Minibinder variants against a gamma-glutamylcyclotransferase AIG2-like protein

The target is a gamma-glutamylcyclotransferase AIG2-like domain-containing protein from Verrucomicrobiota.

Target sequence: MSSQFLFAYGTLKSDQPEHAQHCTPPISVTPAQAPGTLWRLREGYPILEIDPAATVLDASKDLAADWQNALELEQAGDAPNQAGKWIEGELFEYPLDNRVLHKMDTWENFIPGVKSPYQRRVIWVKDHTGADRIAWAYVCYSPPNWATMLQETSWKG

Starting binder, the first reference: SKNLNPEEKKAKYKEILEQSLAKVRAEKAIISLKIFGHMLMEPLVEYGAYEFFDEGKAKVEALYNQ

Structure prediction before any mutation:
Amino acid sequence: MSSQFLFAYGTLKSDQPEHAQHCTPPISVTPAQAPGTLWRLREGYPILEIDPAATVLDASKDLAADWQNALELEQAGDAPNQAGKWIEGELFEYPLDNRVLHKMDTWENFIPGVKSPYQRRVIWVKDHTGADRIAWAYVCYSPPNWATMLQETSWKG
Amino acid sequence: SKNLNPEEKKAKYKEILEQSLAKVRAEKAIISLKIFGHMLMEPLVEYGAYEFFDEGKAKVEALYNQ
Repeated sequence: MSSQFLFAYGTLKSDQPEHAQHCTPPISVTPAQAPGTLWRLREGYPILEIDPAATVLDASKDLAADWQNALELEQAGDAPNQAGKWIEGELFEYPLDNRVLHKMDTWENFIPGVKSPYQRRVIWVKDHTGADRIAWAYVCYSPPNWATMLQETSWKG
Repeated sequence: SKNLNPEEKKAKYKEILEQSLAKVRAEKAIISLKIFGHMLMEPLVEYGAYEFFDEGKAKVEALYNQ
């Protein structure tokens, strides 16, 4: 069966106390990187800011259809050349099932088409071999104006 | 922009807090504590009253955990 992937950079990472409560257990977890800037919100949570050029597509109500469309776009295009920082995270492998991200969507309060601090998007990442891959991620294009830029490239909690 | 004096800021904070607590009562089964924190912070910043955030977050968290 085909798989879909999620890039986890923050509280969902496998070493974080929030992981087991809010994640469906993934089939596999591997190191990965995404281009962007990591911010700490005063609320105590991270948010990843990305360039819109790194976005493959926005989420709709149909997770499996979105992933299939994203695979077609991946084949048709190239990952953009991204200058700047690479944020360390993990790729979570999941079966291609419409419900596997439900717990994470609840934690992030993400609903397709509804404004929220985090938007679930398919983005370009690099896997543990340095190869370009696509993955879901909860991201923003503009951090809240009260966020503090982190100098680190990895969220430690 | 909203340029409130200290008494007006405190009054606006109390209004925002009451709205946040009402939302916790109505929706804590479907909205995470993480997001209630964001919903509190955003209007506090808008009205220049985010100095009350730590107090407000503690009250929101206490109600959430009841």

All structures and outcomes here are computed rather than measured, with binding predicted from how a model scores the interface.

1. What does Ile35Lys do in the binder's second helix? Result: The variant underperforms in silico, and the reference stays. Binder Ile35 rests against target Glu108 and Asn109, whereas the lysine variant cannot be placed reliably. A long, charged side chain may be awkward beside the binder's own Lys34, even with an acidic target residue nearby.

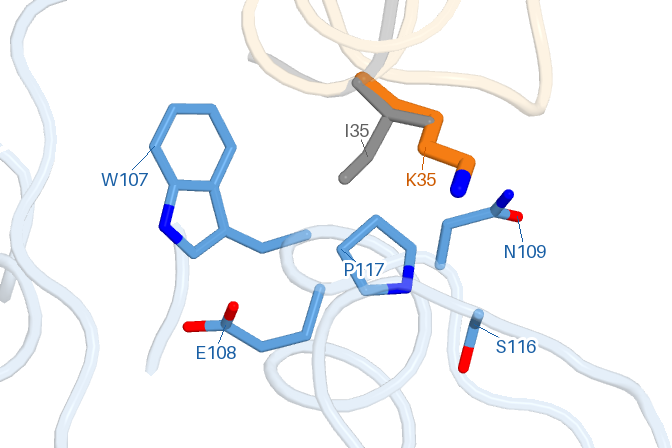
Ile35Lys laid onto the reference pose, with the old side chain gray, the new one orange, and target residues including Glu108 and Asn109 blue. Here and below, any dashes link polar atoms that lie close in one sampled model; the text goes by what most predictions agree on, which may be fewer bonds.

2. How does the binder fare with Ser32Phe and Ile35Ser together? Result: Predicted affinity is lower than for the reference. Ser32, in a binder loop, lies against target Trp107 and hydrogen bonds to its backbone. The pair puts a bulky ring there and a small polar group at position 35, but without a dependable pose neither can be singled out.

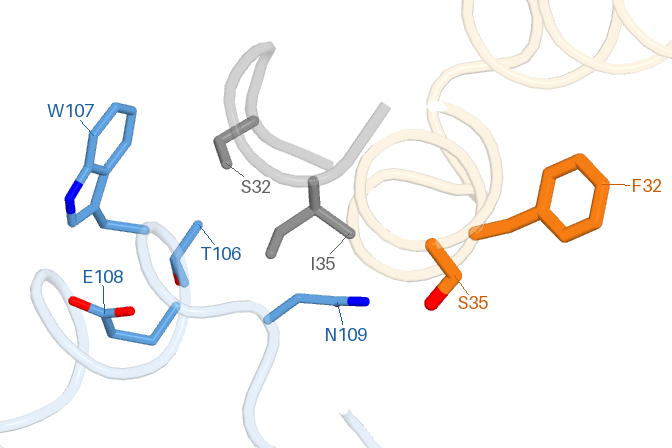
Ser32Phe and Ile35Ser overlaid on the reference pose, beside target Trp107, Glu108 and Asn109.

3. What if Ile35Ser comes with Asp54Gln, in the third helix? Result: This variant ranks worse and is set aside. Binder Asp54 forms a salt bridge with target Arg42, which neutral glutamine cannot reproduce. That loss may matter, though the binding geometry is uncertain and Ile35Ser could also be responsible.

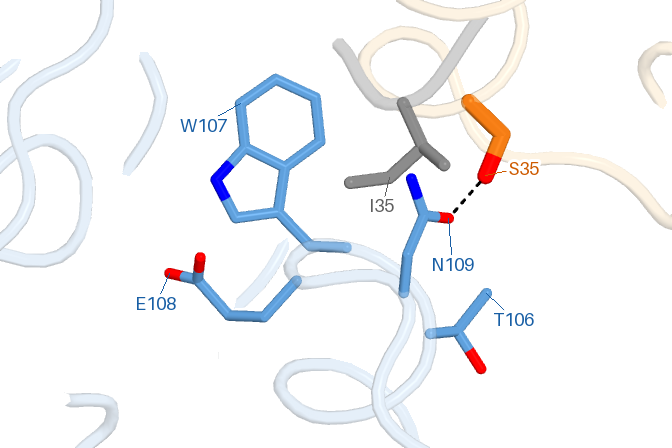
Ile35Ser with target Thr106, Trp107, Glu108 and Asn109.

4. What follows from Val45Asp, in the second helix? Result: The variant outperforms the reference in silico and replaces it. Aspartate lies against target Trp146 just as valine does, while binder Tyr50 loses its contact with target Arg42. These contacts do not explain the gain, though a polar side chain might suit a position that is partly exposed to water.

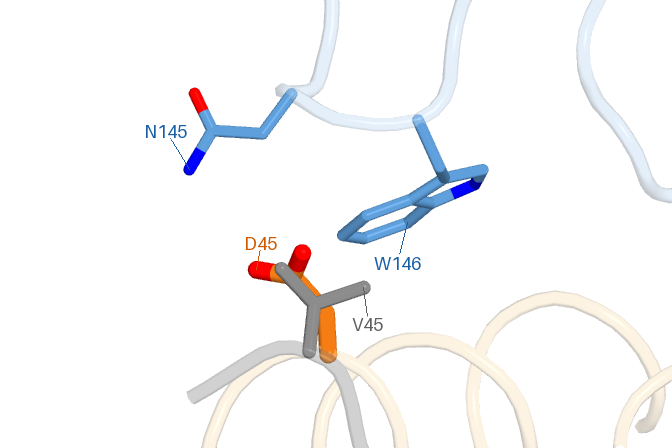
Val45Asp next to target Asn145 and Trp146.

5. How does Lys34Leu, also in the second helix, compare? Result: Predicted affinity is far lower, so lysine stays. Binder Lys34 fits against target Tyr45, Trp107 and Tyr118 and forms a salt bridge with target Glu108. The leucine variant has no trustworthy pose, suggesting that this aromatic site needs more than hydrophobic bulk, probably a slender chain with a charged tip.

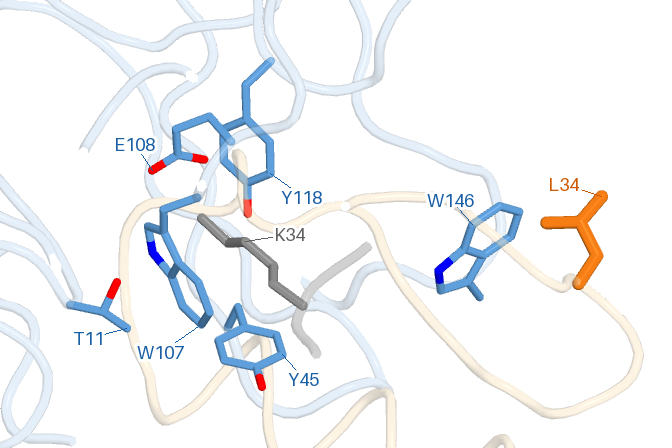
Lys34Leu placed on the reference pose among target Tyr45, Trp107, Glu108 and Tyr118.

6. What happens when Lys34Thr is paired with Glu42Lys? Result: The pair is far inferior by the score, and its placement is unresolved. Threonine has neither lysine's reach nor its charge for pairing with target Glu108. The other mutation reverses the charge of binder Glu42, which touches target Trp146 in the reference, so both could contribute.

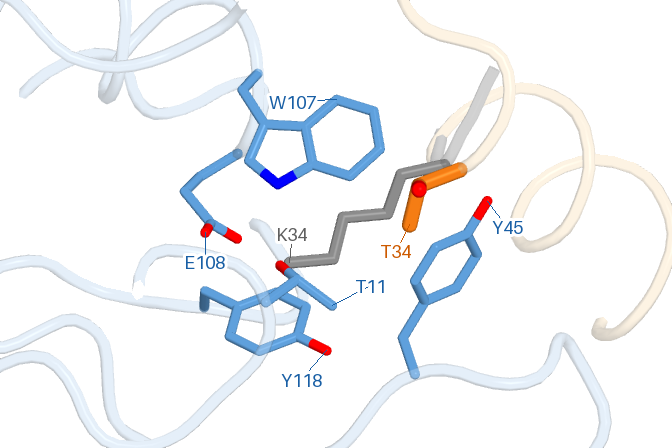
Lys34Thr superimposed on the reference pose, with target Tyr45, Trp107, Glu108 and Tyr118.

7. Where do Lys34His and Phe53Val leave the binder? Result: It ranks far worse than the reference, with no reliable bound arrangement. Histidine is shorter than lysine and mostly neutral, making it a doubtful partner for target Glu108. Valine removes the third-helix ring that lies against target Arg42 and Glu43. This variant cannot separate the two effects.

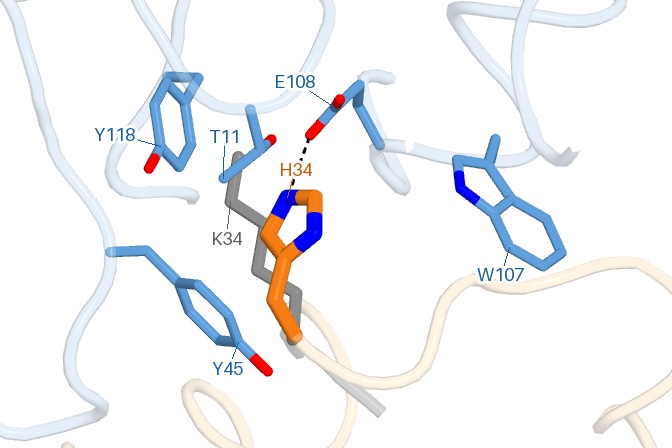
Lys34His amid target Tyr45, Trp107, Glu108 and Tyr118.

8. What is the effect of Ser32Pro in the binder loop? Result: It underperforms in silico and is not kept. Proline still touches target Trp107 but loses the hydrogen bond to its backbone. Binder Ile35 and Met41 lose contact with target Glu108 and Arg42, respectively, while binder Asp45 gains a hydrogen bond to target Asn145. Proline's rigid ring may shift how the adjoining helix sits.

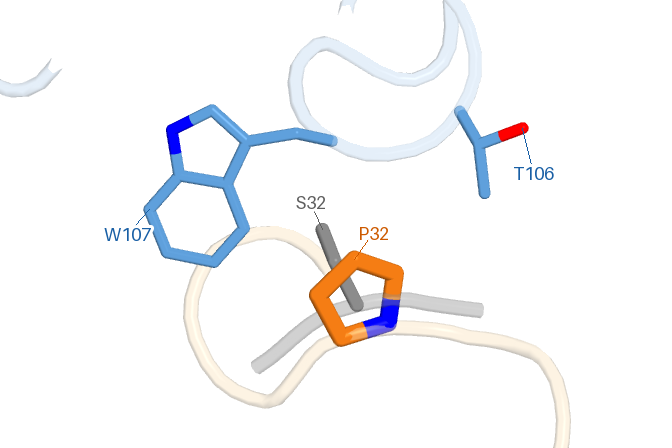
Ser32Pro beside target Thr106 and Trp107.

9. And Ser32Asn at the same position? Result: Predicted affinity is about the same, and the reference keeps serine. Asparagine preserves contact with target Trp107 without the backbone hydrogen bond, so that bond appears dispensable. As with proline, binder Asp45 bonds to target Asn145 and binder Ile35 leaves target Glu108, but here binder Met41 stays against target Arg42.

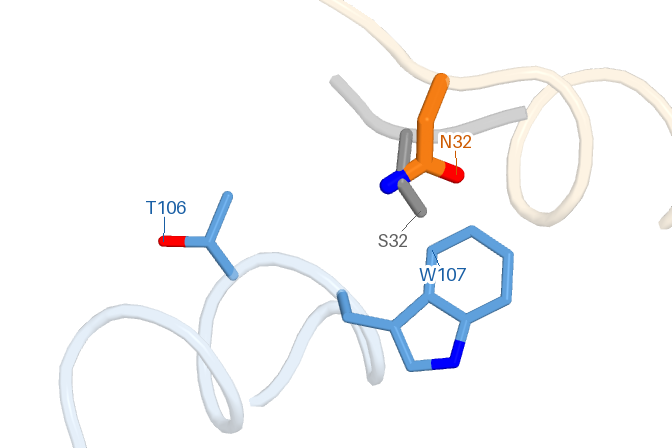
Ser32Asn with target Thr106 and Trp107.

10. How does the binder respond to Phe53Lys? Result: By the score, the variant is far inferior to the reference, and it cannot be positioned with confidence. Binder Phe53 offers a broad, flat surface to target Arg42 and Glu43. Lysine probably covers them poorly, and its positive charge may also repel the arginine.

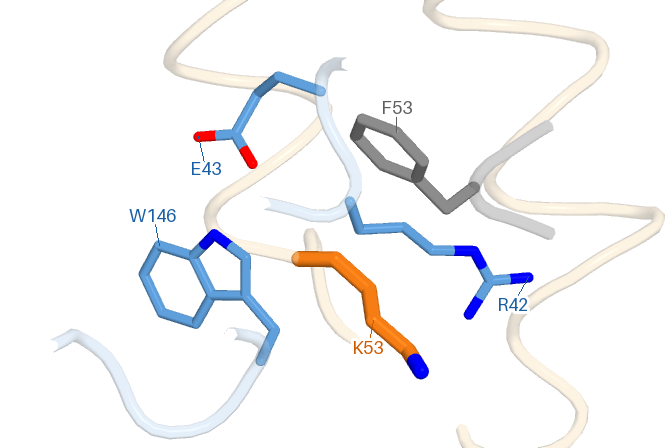
Phe53Lys laid onto the reference pose near target Arg42, Glu43 and Trp146.

11. What does Tyr50Asp change in the third helix? Result: Predicted affinity is higher, and the mutation joins Val45Asp in the reference. Binder Tyr50, which by this stage leans on target Trp146, gives way to an aspartate that forms a salt bridge with target Arg42. A second acid near that arginine, alongside binder Asp54, seems more useful than the aromatic contact.

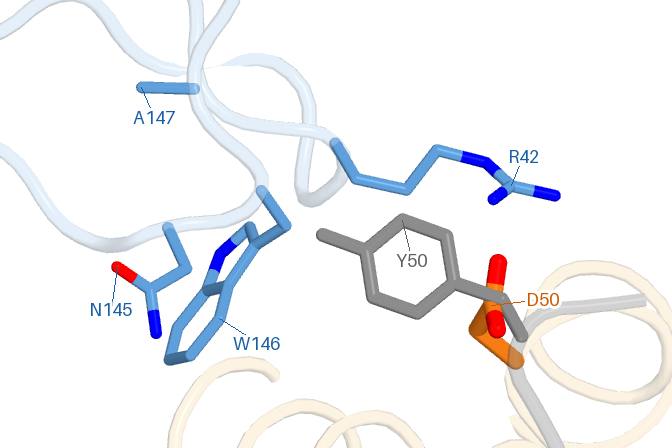
Tyr50Asp with target Arg42, Asn145 and Trp146.

12. What comes of Ile35Gly, which removes a side chain? Result: The variant ranks better and becomes the reference. Isoleucine's packing against target Glu108 and Asn109 is replaced by glancing contact with target Trp107 and Asn109. Meanwhile binder Ser32 gains a hydrogen bond to the backbone of target Thr106, and binder Lys34 settles against target Glu108. Removing bulk may let these neighbours fit more closely.

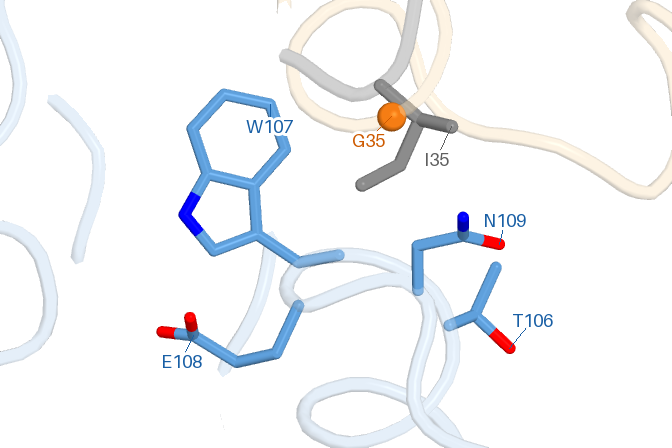
Ile35Gly alongside target Thr106, Trp107, Glu108 and Asn109.

13. How does Lys34Arg fare, exchanging one positive residue for another? Result: Arginine is inferior by the score, so lysine remains. The salt bridge to target Glu108 survives, as does packing against target Tyr45 and Trp107. However, both the packing and the hydrogen bond with target Tyr118 disappear, and binder His38 loses its hydrogen bond to target Glu43. Shape appears to matter here as well as charge.

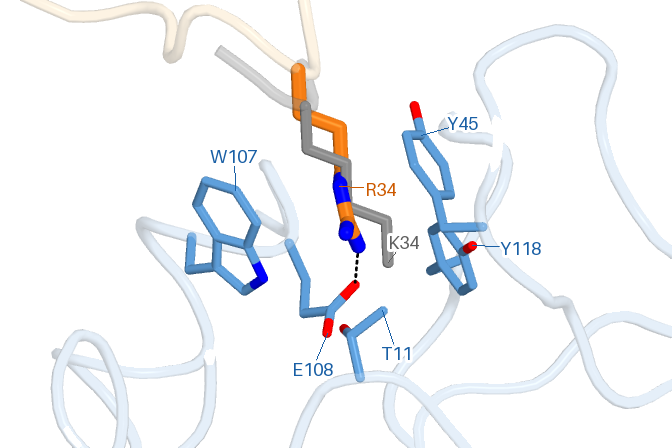
Lys34Arg among target Tyr45, Trp107, Glu108 and Tyr118.

14. What about Lys34Tyr? Result: It underperforms the reference by a wide margin in silico, and no credible pose emerges. Tyrosine cannot replace the salt bridge from binder Lys34 to target Glu108. Its rigid ring may also fit badly among the target's aromatic residues, where lysine is able to bend.

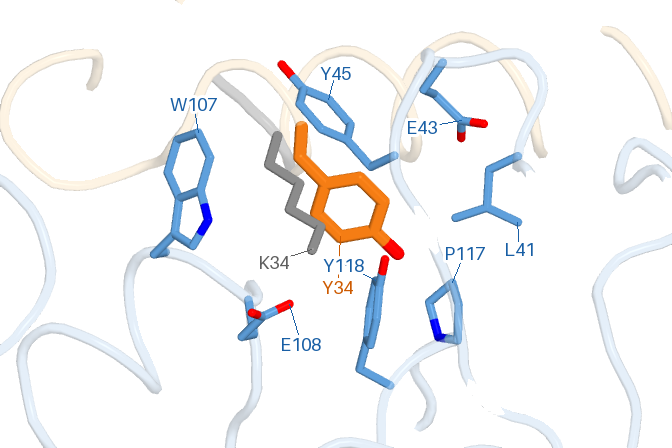
Lys34Tyr with target residues including Tyr45, Trp107, Glu108 and Tyr118.

15. What do Asp45Gly and Phe53Val do in combination? Result: Predicted affinity is much lower, and neither is kept. Binder Gly45 has no consistent target contact, whereas aspartate touches target Trp146. Binder Val53 reaches target Arg42 but no longer Glu43, and binder His38 trades target Trp146 for Glu43 and Tyr118. Thinner packing is a plausible cause, though each mutation's share is unknown.

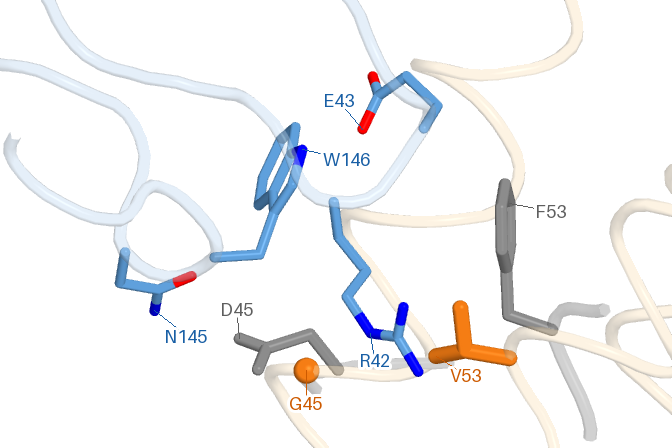
Asp45Gly and Phe53Val near target Arg42, Glu43, Asn145 and Trp146.

16. How do Asp50Asn and Asp54Lys compare with the reference? Result: Together they rank far worse, leaving the pose uncertain. In the current reference, binder Asp54 forms a salt bridge with target Arg42, while binder Asp50 only grazes it. Neutralizing one acid and reversing the other probably turns attraction to the arginine into repulsion.

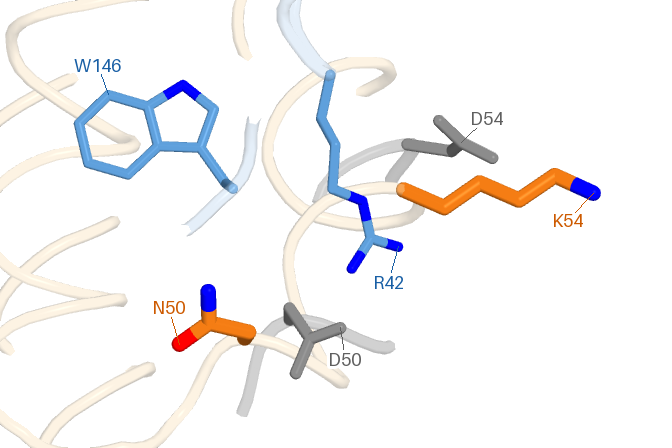
Asp50Asn and Asp54Lys beside target Arg42 and Trp146.

17. What happens with the adjacent mutations Lys34Leu and Gly35His? Result: The variant is far inferior by the score and lacks a convincing placement. Leucine cannot make lysine's salt bridge to target Glu108 or its hydrogen bond to target Tyr118, and histidine restores bulk near target Asn109. Lys34Leu alone is very costly in variant 5, so histidine's contribution is unclear.

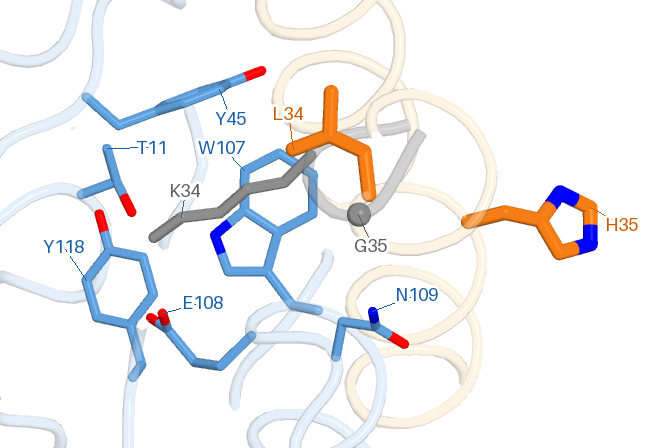
Lys34Leu and Gly35His overlaid on the reference pose, with target Trp107, Glu108, Asn109 and Tyr118.

18. What is the effect of Gly37Leu in the second helix with Lys57Arg in the third? Result: The pair outperforms the reference in silico, and both are carried forward. Binder Gly37 scarcely reaches target Glu43, whereas leucine rests against target Glu43 and Tyr45. Binder Arg57 keeps lysine's hydrogen bond to the backbone of target Glu43. Binder Asp50 regains its salt bridge with target Arg42, although binder Lys34 loses packing against target Glu108 and binder His38 loses its hydrogen bond to target Glu43. Leucine may fill a gap, but neither mutation is tested alone.

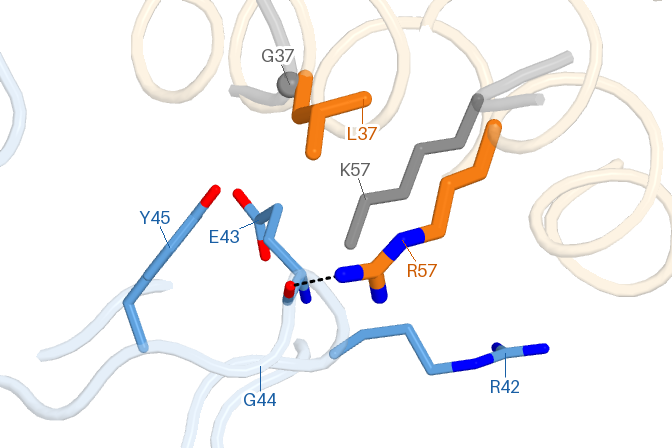
Gly37Leu and Lys57Arg with target Arg42, Glu43, Gly44 and Tyr45.

The best design overall is variant 18, which carries Ile35Gly, Gly37Leu, Val45Asp, Tyr50Asp and Lys57Arg. It ranks far better than the starting binder, and its interface is predicted with confidence.

Final sequence: SKNLNPEEKKAKYKEILEQSLAKVRAEKAIISLKGFLHMLMEPLDEYGADEFFDEGRAKVEALYNQ

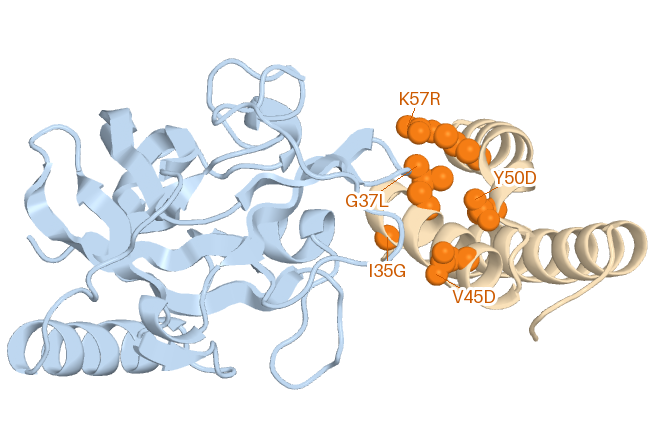
The whole final complex, with the target pale blue, the binder pale orange, and side chains that differ from the start as orange spheres.

What does this target want from a binder? The predictions favor lysine at binder position 34, lying against target Tyr45, Trp107 and Tyr118 and pairing with Glu108. They also favor phenylalanine at binder position 53, across target Arg42 and Glu43, flanked by aspartates at 50 and 54 that pair with the arginine. Glycine is preferred at binder position 35 and aspartate at 45, while Leu37 and Arg57 are supported only as a pair. Serine or asparagine serves at binder position 32. Binder His38, Met41 and Glu42 all meet target Trp146, though none is varied alone.

The predictions disfavor every tested replacement of binder Lys34, even arginine, along with variants that lose the Phe53 ring or strip the acids facing target Arg42. They also weigh against proline at binder position 32 and lysine at 35.